Nanobody recognition of a Spirochaetales phosphoesterase

A surface that mixes exposed hydrophobic groups with polar ones sets a binder two tasks: covering the former, and replacing the hydrogen bonds to water that the latter lose on burial. The site on this phosphoesterase from Spirochaetales posed that problem across loops and helices, and the binder was a nanobody.

Target sequence: MKFLVISDIHGSEGCLKTALASFPDFDMLVLCGDYLNHGPRNPLPEGWNPKGVAEILNPLSGKIACVRGNCDAEVDEMVLSFPCLSPYANIFAGGGRIFVHHGHLYERERLLSWLPEKTVIVSGHTHVALLEEDGGRIFFNPGSISLPKCPEGKTCGTIESDCSGIRRVALHSIEGKLLREIRL

Starting nanobody: QVQLVESGGGLVQAGGSLRLSCAASGSIYIIYVSGWYRQAPGKERELVAAIWVDGDTYYADSVKGRFTISRDNAKNTVYLQMNSLKPEDTAVYYCNFDIIIRRGGGYLLEDYWGKGTPVTVSS

Folding the sequences together gives this model.
């Protein structure tokens, strides 16, 4: 099973199109929050068009698992064709777990106390790409597709599973360049 | 189903002020974001200022500290107060609203544009 992992879109239709064009083959889209609103402390992203973001995401609603970011509100859920205000989501794939949260609600120590070993813990919020093991879990931030705060630039992620569990977690540029990976 | 009426443009001397307004009428449920674009002759249309449903604002660097966006939700109207005007502010100003409308038991986000109001700043 193939998962495309995107976070912190902040209304960038342009960057969303670039990421989806680079990764056309996925079974699920995992969205880690901050979909339409730019956020009051951010500049506007390249290709800013909140209507365009909604028009891209809404036809994909049957494939979306997502969570509430700190910029997301009830008005955003009105225009999106999927629930987007959950504080977290659990995805079970091949006996493995993917735990998704935006990153503004839960500290790493709390997540380590809650979640078993071999969990892939996905977050956003910081706009800083991260892929590392800690306490037998994988901590994965795909970065921001539009407003990066790290040298990697505009990034997204992929997760691959089979009947034995989660097999690969990878960080890419939105143009499709592999930057970092963990194989399981 | 939604119409935008712009007003407040015209000719002004450098250093002067103008207040643009844009009123939306029709089938409006929620105004998600509204704002002003401008287009000078021979140039691309650029975003000048915007205000979101939650009150967050955006300003282009070229107008920060001189222009102020505000709204009156009861009148579905957005305002652009333009102070310390410069000849470089000469353009046609367009209001733009992204509006949530009710359609078929759900909601849609649709965008609407005004016809434009000319602003000329003489030196």
């Amino acid at each position: 099973m193939k998962f495309l992992v995107i976070s912190d879109i902040h209304g960038s239709e342009g960057c969303l199109k670039t990421a989806l064009a680079s990764f056309p083959d996925f079974d699920m889209l995992v969205l880690c929050g901050d979909y339409l609103n730019h956020g009051p402390r951010n500049p506007l992203p390249e290709g800013w068009n909140p209507k365009g973001v909604a028009e891209i995401l809404n036809p994909l609603s049957g494939k979306i698992a997502c969570v509430r970011g700190n910029c997301d509100a009830e008005v955003d859920e009105m225009v999106l064709s999927f629930p987007c205000l959950s504080p977290y989501a659990n995805i079970f794939a091949g006996g493995g777990r993917i735990f998704v949260h935006h990153g503004h609600l839960y500290e790493r120590e709390r997540l380590l106390s809650w979640l078993p070993e071999k969990t892939v813990i996905v977050s956003g919020h910081t706009h800083v790409a991260l892929l590392e093991e800690d306490g037998g879990r994988i901590f994965f931030n795909p970065g921001s597709i539009s407003l990066p705060k790290c040298p990697e630039g505009k990034t997204c992620g992929t997760i691959e599973s089979d009947c034995s569990g989660i097999r690969r977690v990878a960080l890419h540029s939105i143009e499709g360049k592999l930057l970092r990976e963990i194989r399981l | 189903q939604v119409q935008l009426v712009e007003s407040g443009g015209g000719l002004v001397q450098a250093g002067g002020s103008l207040r643009l307004s844009c009123a939306a009428s029709g089938s409006i449920y929620i105004i998600y974001v509204s704002g002003w674009y401008r287009q000078a002759p021979g140039k691309e249309r650029e975003l000048v200022a915007a205000i979101w449903v939650d009150g967050d604002t955006y300003y282009a660097d070229s107008v920060k500290g001189r222009f102020t966006i505000s709204r009156d939700n009861a009148k579905n109207t957005v305002y652009l107060q333009m102070n310390s005007l410069k000849p470089e502010d000469t353009a046609v100003y367009y209001c733009n609203f992204d509006i949530i409308i009710r359609r078929g038991g759900g909601y849609l986000l649709e965008d609407y544009w005004g016809k434009g109001t000319p602003v000329t700043v003489s030196s």

Residues are numbered sequentially along each chain, without an antibody numbering scheme. All structures and outcomes here were computed, with no assay behind them. Each round altered the best design so far, called the parent.

In the starting model, the binder's CDR1 lay against target L36, W48, V75, D76 and M78. CDR2 met the target loop running from N37 to W48, and CDR3 covered target P50, K51, M78 and V79.

In round 1, the I100L, Y107H, L109Q variant was predicted to engage the target far less strongly than the parent did. Binder I100 had rested on target V79, Y107 on M78, and L109 on P50, K51 and V79. No reliable pose emerged, but a smaller ring and a polar amide may have been poor cover for this largely nonpolar patch.

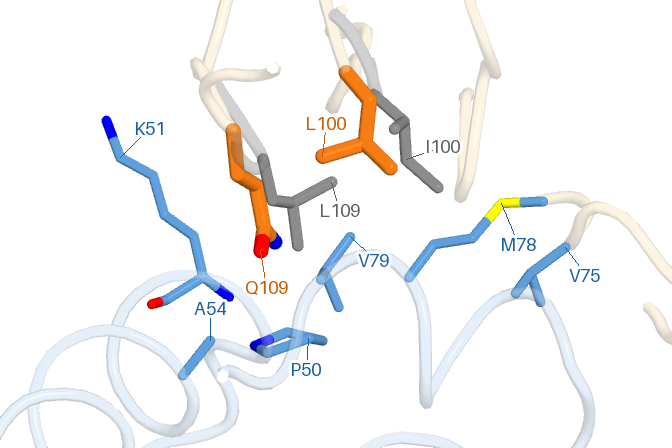
L109Q and I100L near target P50, K51 and V79, overlaid on the parent's pose, with old side chains gray, new ones orange and target residues blue. Dashes in these pictures mark polar contacts in a single prediction; some don't hold up in repeat predictions, and the text doesn't count them.

For the I30M, W52Y, D56N variant of round 2, predicted binding deteriorated. Binder Y52 and N56 formed new hydrogen bonds to the target loop around H38, while M30 kept isoleucine's contact with target V75 but lost M78. This round alone could not apportion the cost, and the parent was retained.

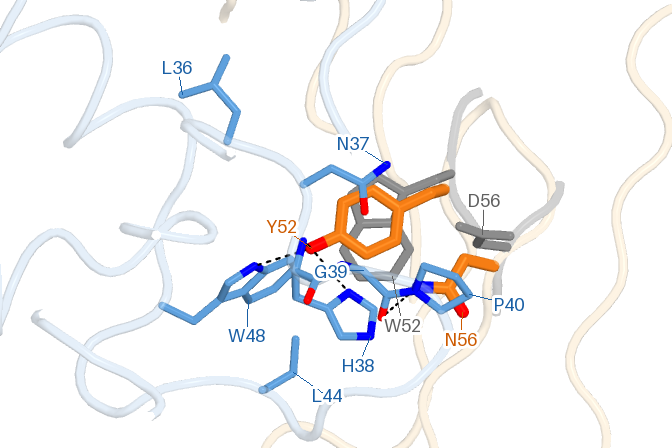
W52Y and D56N beside target N37, H38, G39, P40 and W48.

Given Y32A and Y58K in round 3, modelled binding dropped sharply. Binder Y32 had lain against target L36 and V75 and hydrogen-bonded to D76, while Y58 had covered L44. The variant could not be placed with confidence; alanine could supply neither tyrosine's bulk nor its hydroxyl, and lysine was probably a poor partner for leucine.

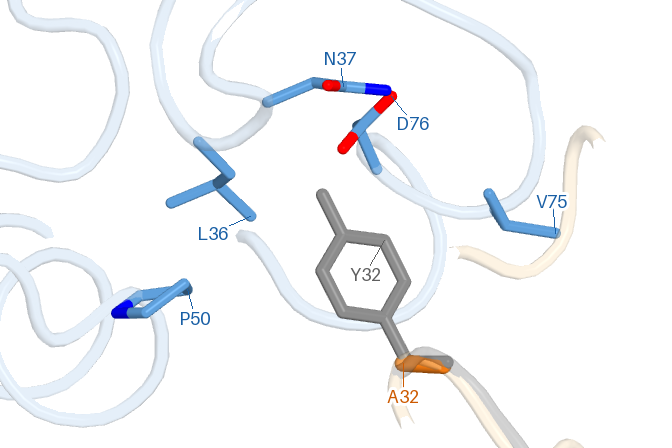
Y32A near target L36, V75 and D76, overlaid on the parent's pose.

In round 4, the W52Y, D56N variant was computed to engage the target more strongly than the parent did. Binder W52 had only packed against target H38, L44 and W48. Tyrosine gave up L44 but touched N37, H38 and W48, adding hydrogen bonds to W48 and the H38 backbone. Binder N56 kept aspartate's contact with target P40 and bonded to N37 and H38, plausibly because an amide can both donate and accept. The pair was carried forward, and the comparison identified I30M as the liability in round 2.

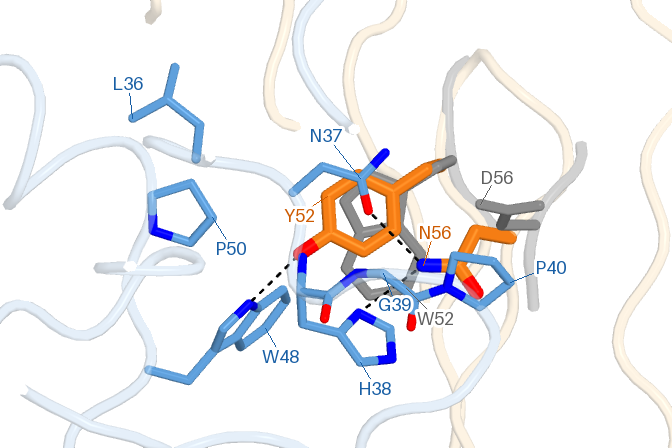
W52Y and D56N with target N37, H38, P40 and W48.

For round 5, with Y32L, Y52W, L109M and D111T, expected binding weakened. Binder L32 retained only target V75, losing L36 and the bond to D76. W52 packed broadly without tyrosine's hydrogen bonds, T111 lost the salt bridge to target K51, and M109 preserved leucine's contacts. A new bond from the binder's T57 backbone to target H38 apparently did not compensate.

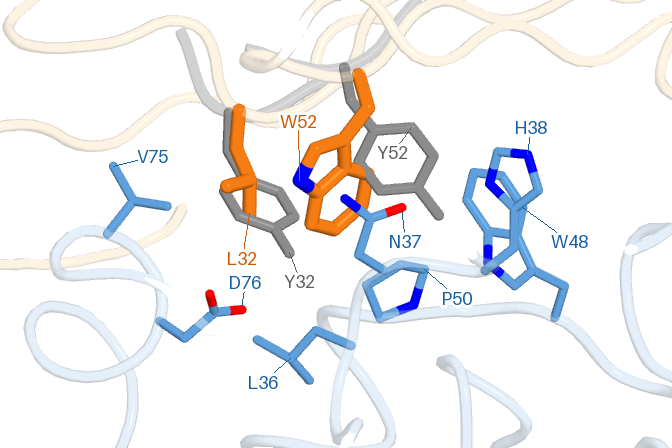
Y52W and Y32L among target L36, H38, W48, V75 and D76.

Predicted binding fell steeply in round 6, given A50F, Y52N, E110Y and D111W, and no dependable pose was found. The substitutions removed the binder's ring at 52 and both salt bridges to target K51, while adding three bulky aromatics, one where A50 had only grazed target W48. Either lost contacts or crowding could have been responsible.

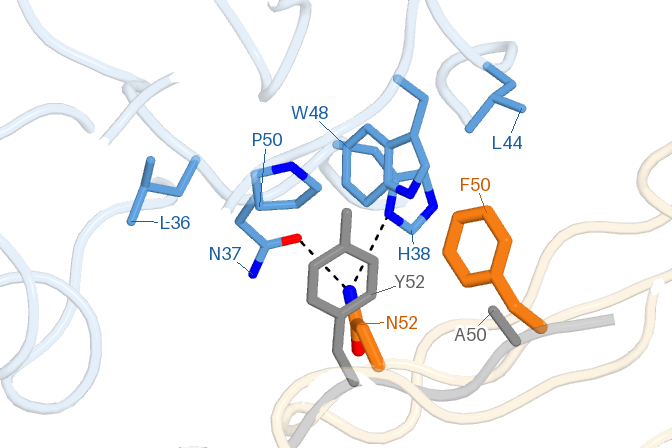
Y52N and A50F near target H38, L44 and W48.

The Y29F, V53Y, T57W, Y58H variant of round 7 was modelled as engaging the target more strongly, and became the parent. Binder Y53 packed against target V75, which valine had scarcely reached, and the unchanged A50 settled against target W48. F29 and H58 kept their predecessors' contacts with target M78 and L44, while W57, like threonine, only brushed H38. Better nonpolar coverage was a plausible cause, though no substitution was isolated.

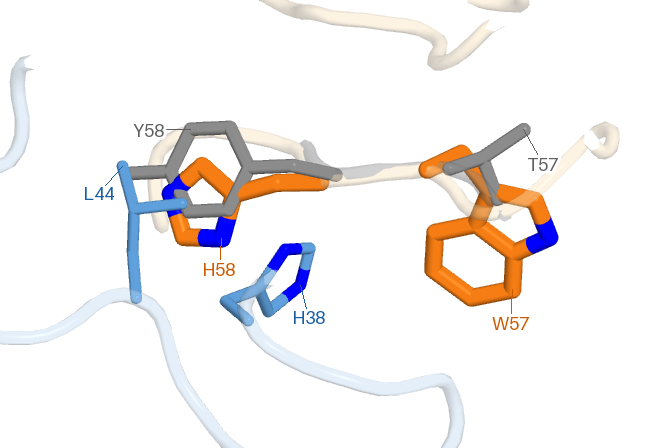
Y58H and T57W beside target L44 and H38.

For the S34A, E110L, D111G variant of round 8, predicted binding improved, and all three substitutions were kept. Both salt bridges to target K51 disappeared, binder I30 left target V75 and M78, and position 34 still made no lasting contact. The only gain was binder D98 packing against K51, so the contacts did not readily explain the result. Exposed salt bridges often contribute little, since water competes for both charges.

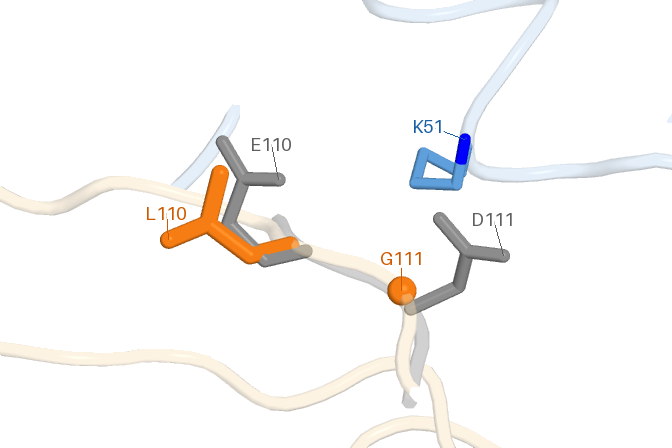
D111G and E110L near target K51.

Given Y52R, D98N and I100V in round 9, computed binding dropped greatly. Binder R52 bonded to target N37 but lost tyrosine's contacts with W48 and P50 and its bonds to the L36 and H38 backbone. Binder L47 and A50 also left target W48, and N98 hardly reached K51, while V100 still met V79. Uncovering W48 may have been especially costly.

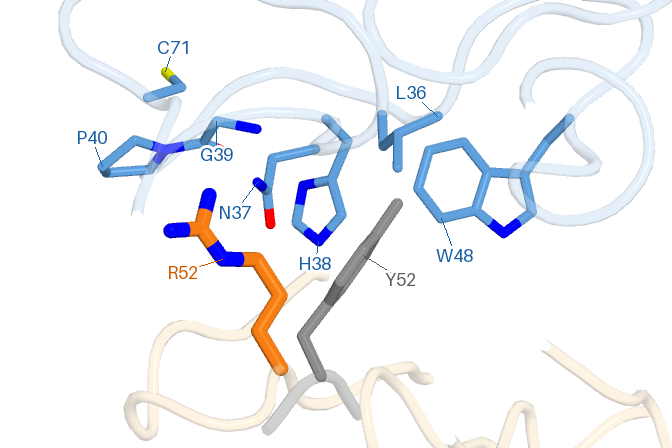
Y52R among target L36, N37, H38 and W48.

In round 10, the F29S, Y53R, D54Y, Y107Q variant was predicted to engage the target much less strongly, and had no trustworthy pose. Polar side chains replaced the binder's rings on target M78 and V75, and a bulky ring replaced the aspartate bonded to target N37. Several useful contacts were probably lost together.

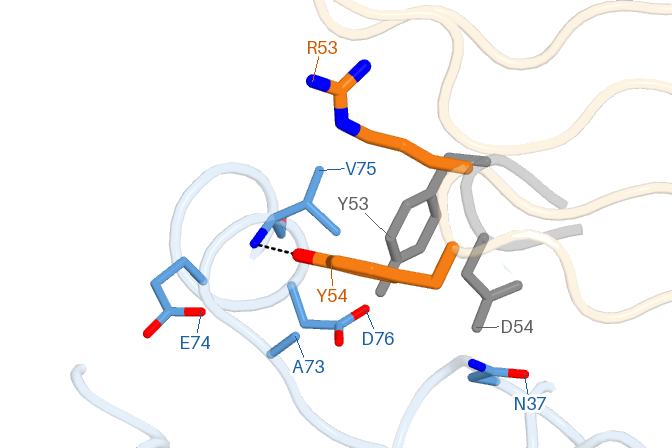
D54Y and Y53R near target N37, V75 and D76.

For the Y53F, N56Q variant of round 11, modelled binding deteriorated. Binder F53 still covered target V75. Q56 stayed on target P40 but exchanged asparagine's bonds to N37 and H38 for one to the G39 backbone. The extra methylene may have misplaced the amide, although a role for the missing hydroxyl at 53 could not be excluded.

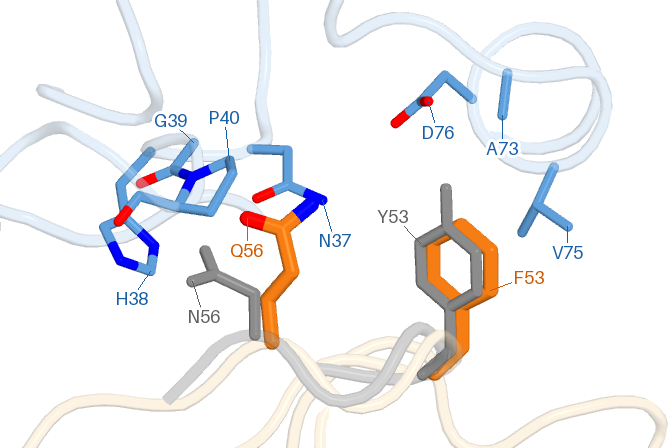
N56Q and Y53F with target N37, H38, G39 and V75.

Expected binding fell markedly in round 12, given Y52S, D98Y and I100L. The binder adopted a different pose, with S52 far from its former partners and only skimming target M78. Y98 now met target N37, P50, V75, D76 and V79, and L100 moved from V79 to K51. These new contacts apparently could not replace the original arrangement.

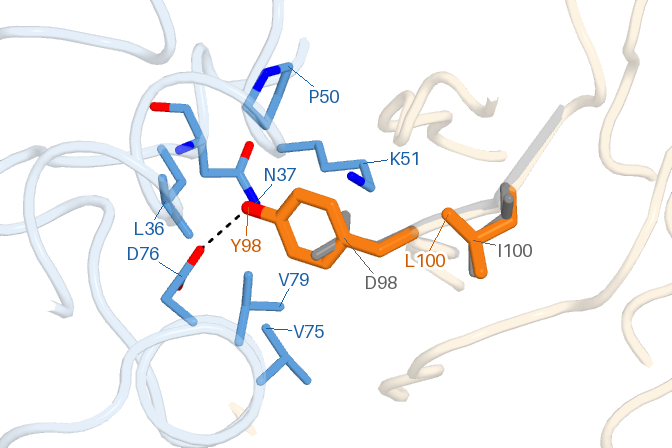
D98Y and I100L near target P50, K51, D76 and V79, with the parent overlaid on the new pose.

The Y32F, V33A, D98Y, L110P variant of round 13 was computed to engage the target far less strongly. Binder F32 packed widely but had no hydroxyl to bond with target D76. Y98 pressed against target W48, P50 and K51 and bonded to N49, while binder L47 and A50 lost W48. A33 and P110 left their contacts much as before. The missing bond or intrusion by the new ring could have explained the loss.

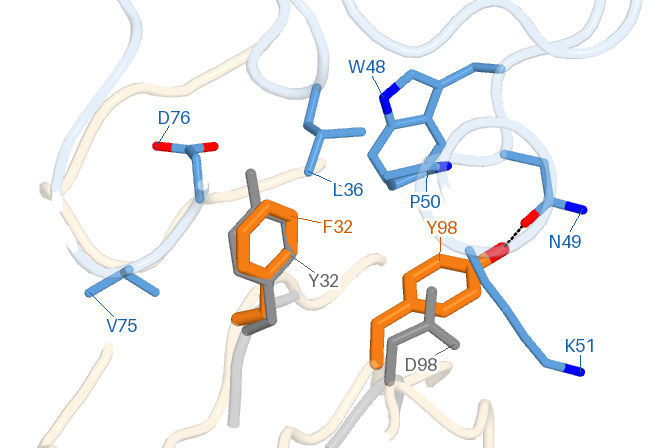
Y32F and D98Y among target L36, W48, P50, K51 and D76.

For round 14, with Y52N, N56S and D98T, predicted binding worsened greatly. Binder N52 hydrogen-bonded to target N37 and H38 but supplied none of the ring's packing. S56 kept only target P40, and T98 lost K51. Hydrogen bonds alone seemed insufficient at 52.

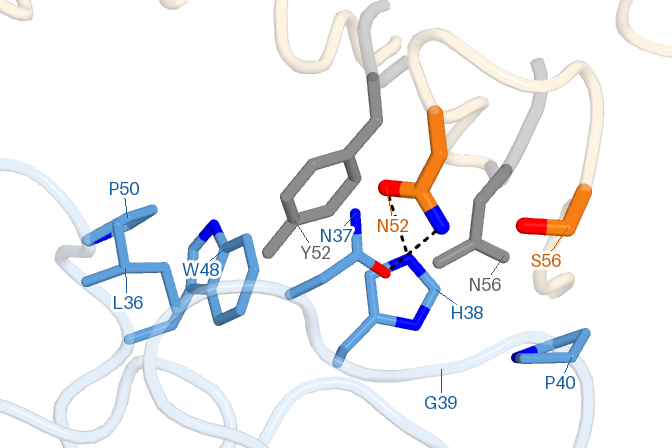
Y52N and N56S beside target N37, H38, P40 and W48.

Given Y32L and Y53K in round 15, modelled binding dropped sharply, leaving no credible pose. Both binder rings on target V75 were gone, along with the hydroxyl bonded to D76, and aliphatic replacements presumably could not reproduce that fit.

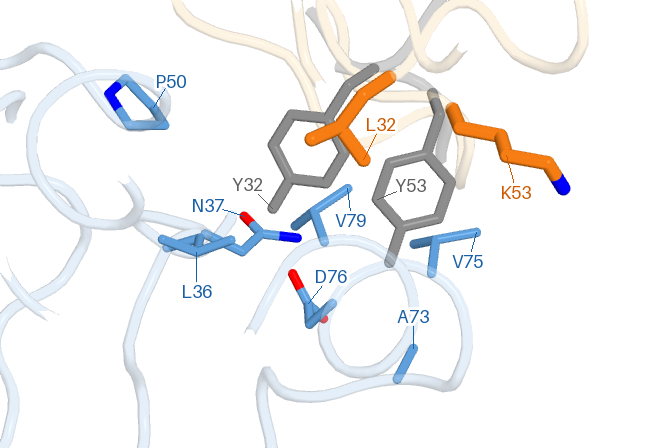
Y32L and Y53K near target L36, V75 and D76, overlaid on the parent's pose.

In round 16, the F29I, Y52D, N56V variant was predicted to engage the target much less strongly. Binder I29 scarcely reached target M78, D52 made only a bond to N37, and V56 touched P40 without hydrogen bonding. Binder Y53 gained a bond to target D76, but this apparently did little to offset the weakened hold on the loop.

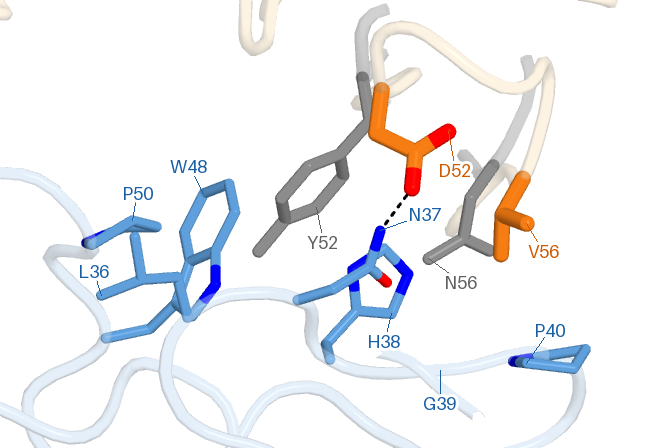
Y52D and N56V with target N37, H38, P40 and W48.

The best design was therefore that of round 8, carrying Y29F, S34A, W52Y, V53Y, D56N, T57W, Y58H, E110L and D111G. It was predicted to bind far better than the start, with moderate confidence in the modelled interface.

Final nanobody: QVQLVESGGGLVQAGGSLRLSCAASGSIFIIYVAGWYRQAPGKERELVAAIYYDGNWHYADSVKGRFTISRDNAKNTVYLQMNSLKPEDTAVYYCNFDIIIRRGGGYLLLGYWGKGTPVTVSS

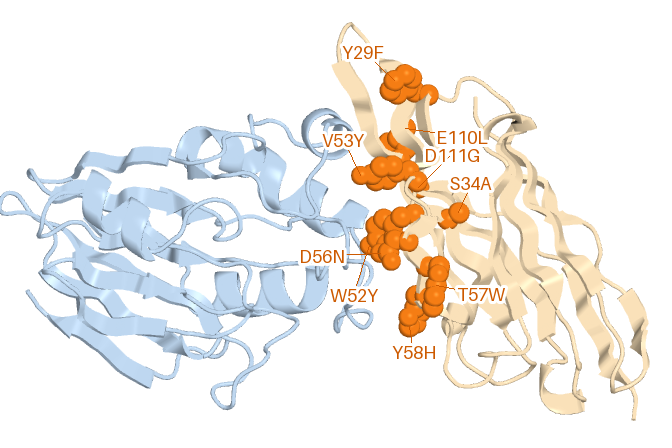
The final complex, with the target pale blue, the binder pale orange and side chains that differ from the start as orange spheres.

The predictions favored two binder tyrosines that combined packing with hydrogen bonding: Y52 against target N37, H38, W48 and P50, and Y32 against L36, V75 and D76. Short polar side chains, binder D54 and N56, suited the target loop at N37 and H38. Aromatic rings at binder 29, 53 and 107 covered target M78 and V75, aliphatic I100 and L109 covered V79, and V33, L47 and A50 gathered around W48. Target K51 needed neither original salt bridge, although every variant replacing its later neighbor, binder D98, fared much worse. Because substitutions came in groups, these preferences remained inferences, but the predictions argued against replacing either key tyrosine, changing the amide at 56, adding bulk at 98, or putting polar side chains on the target's hydrophobic helical patch.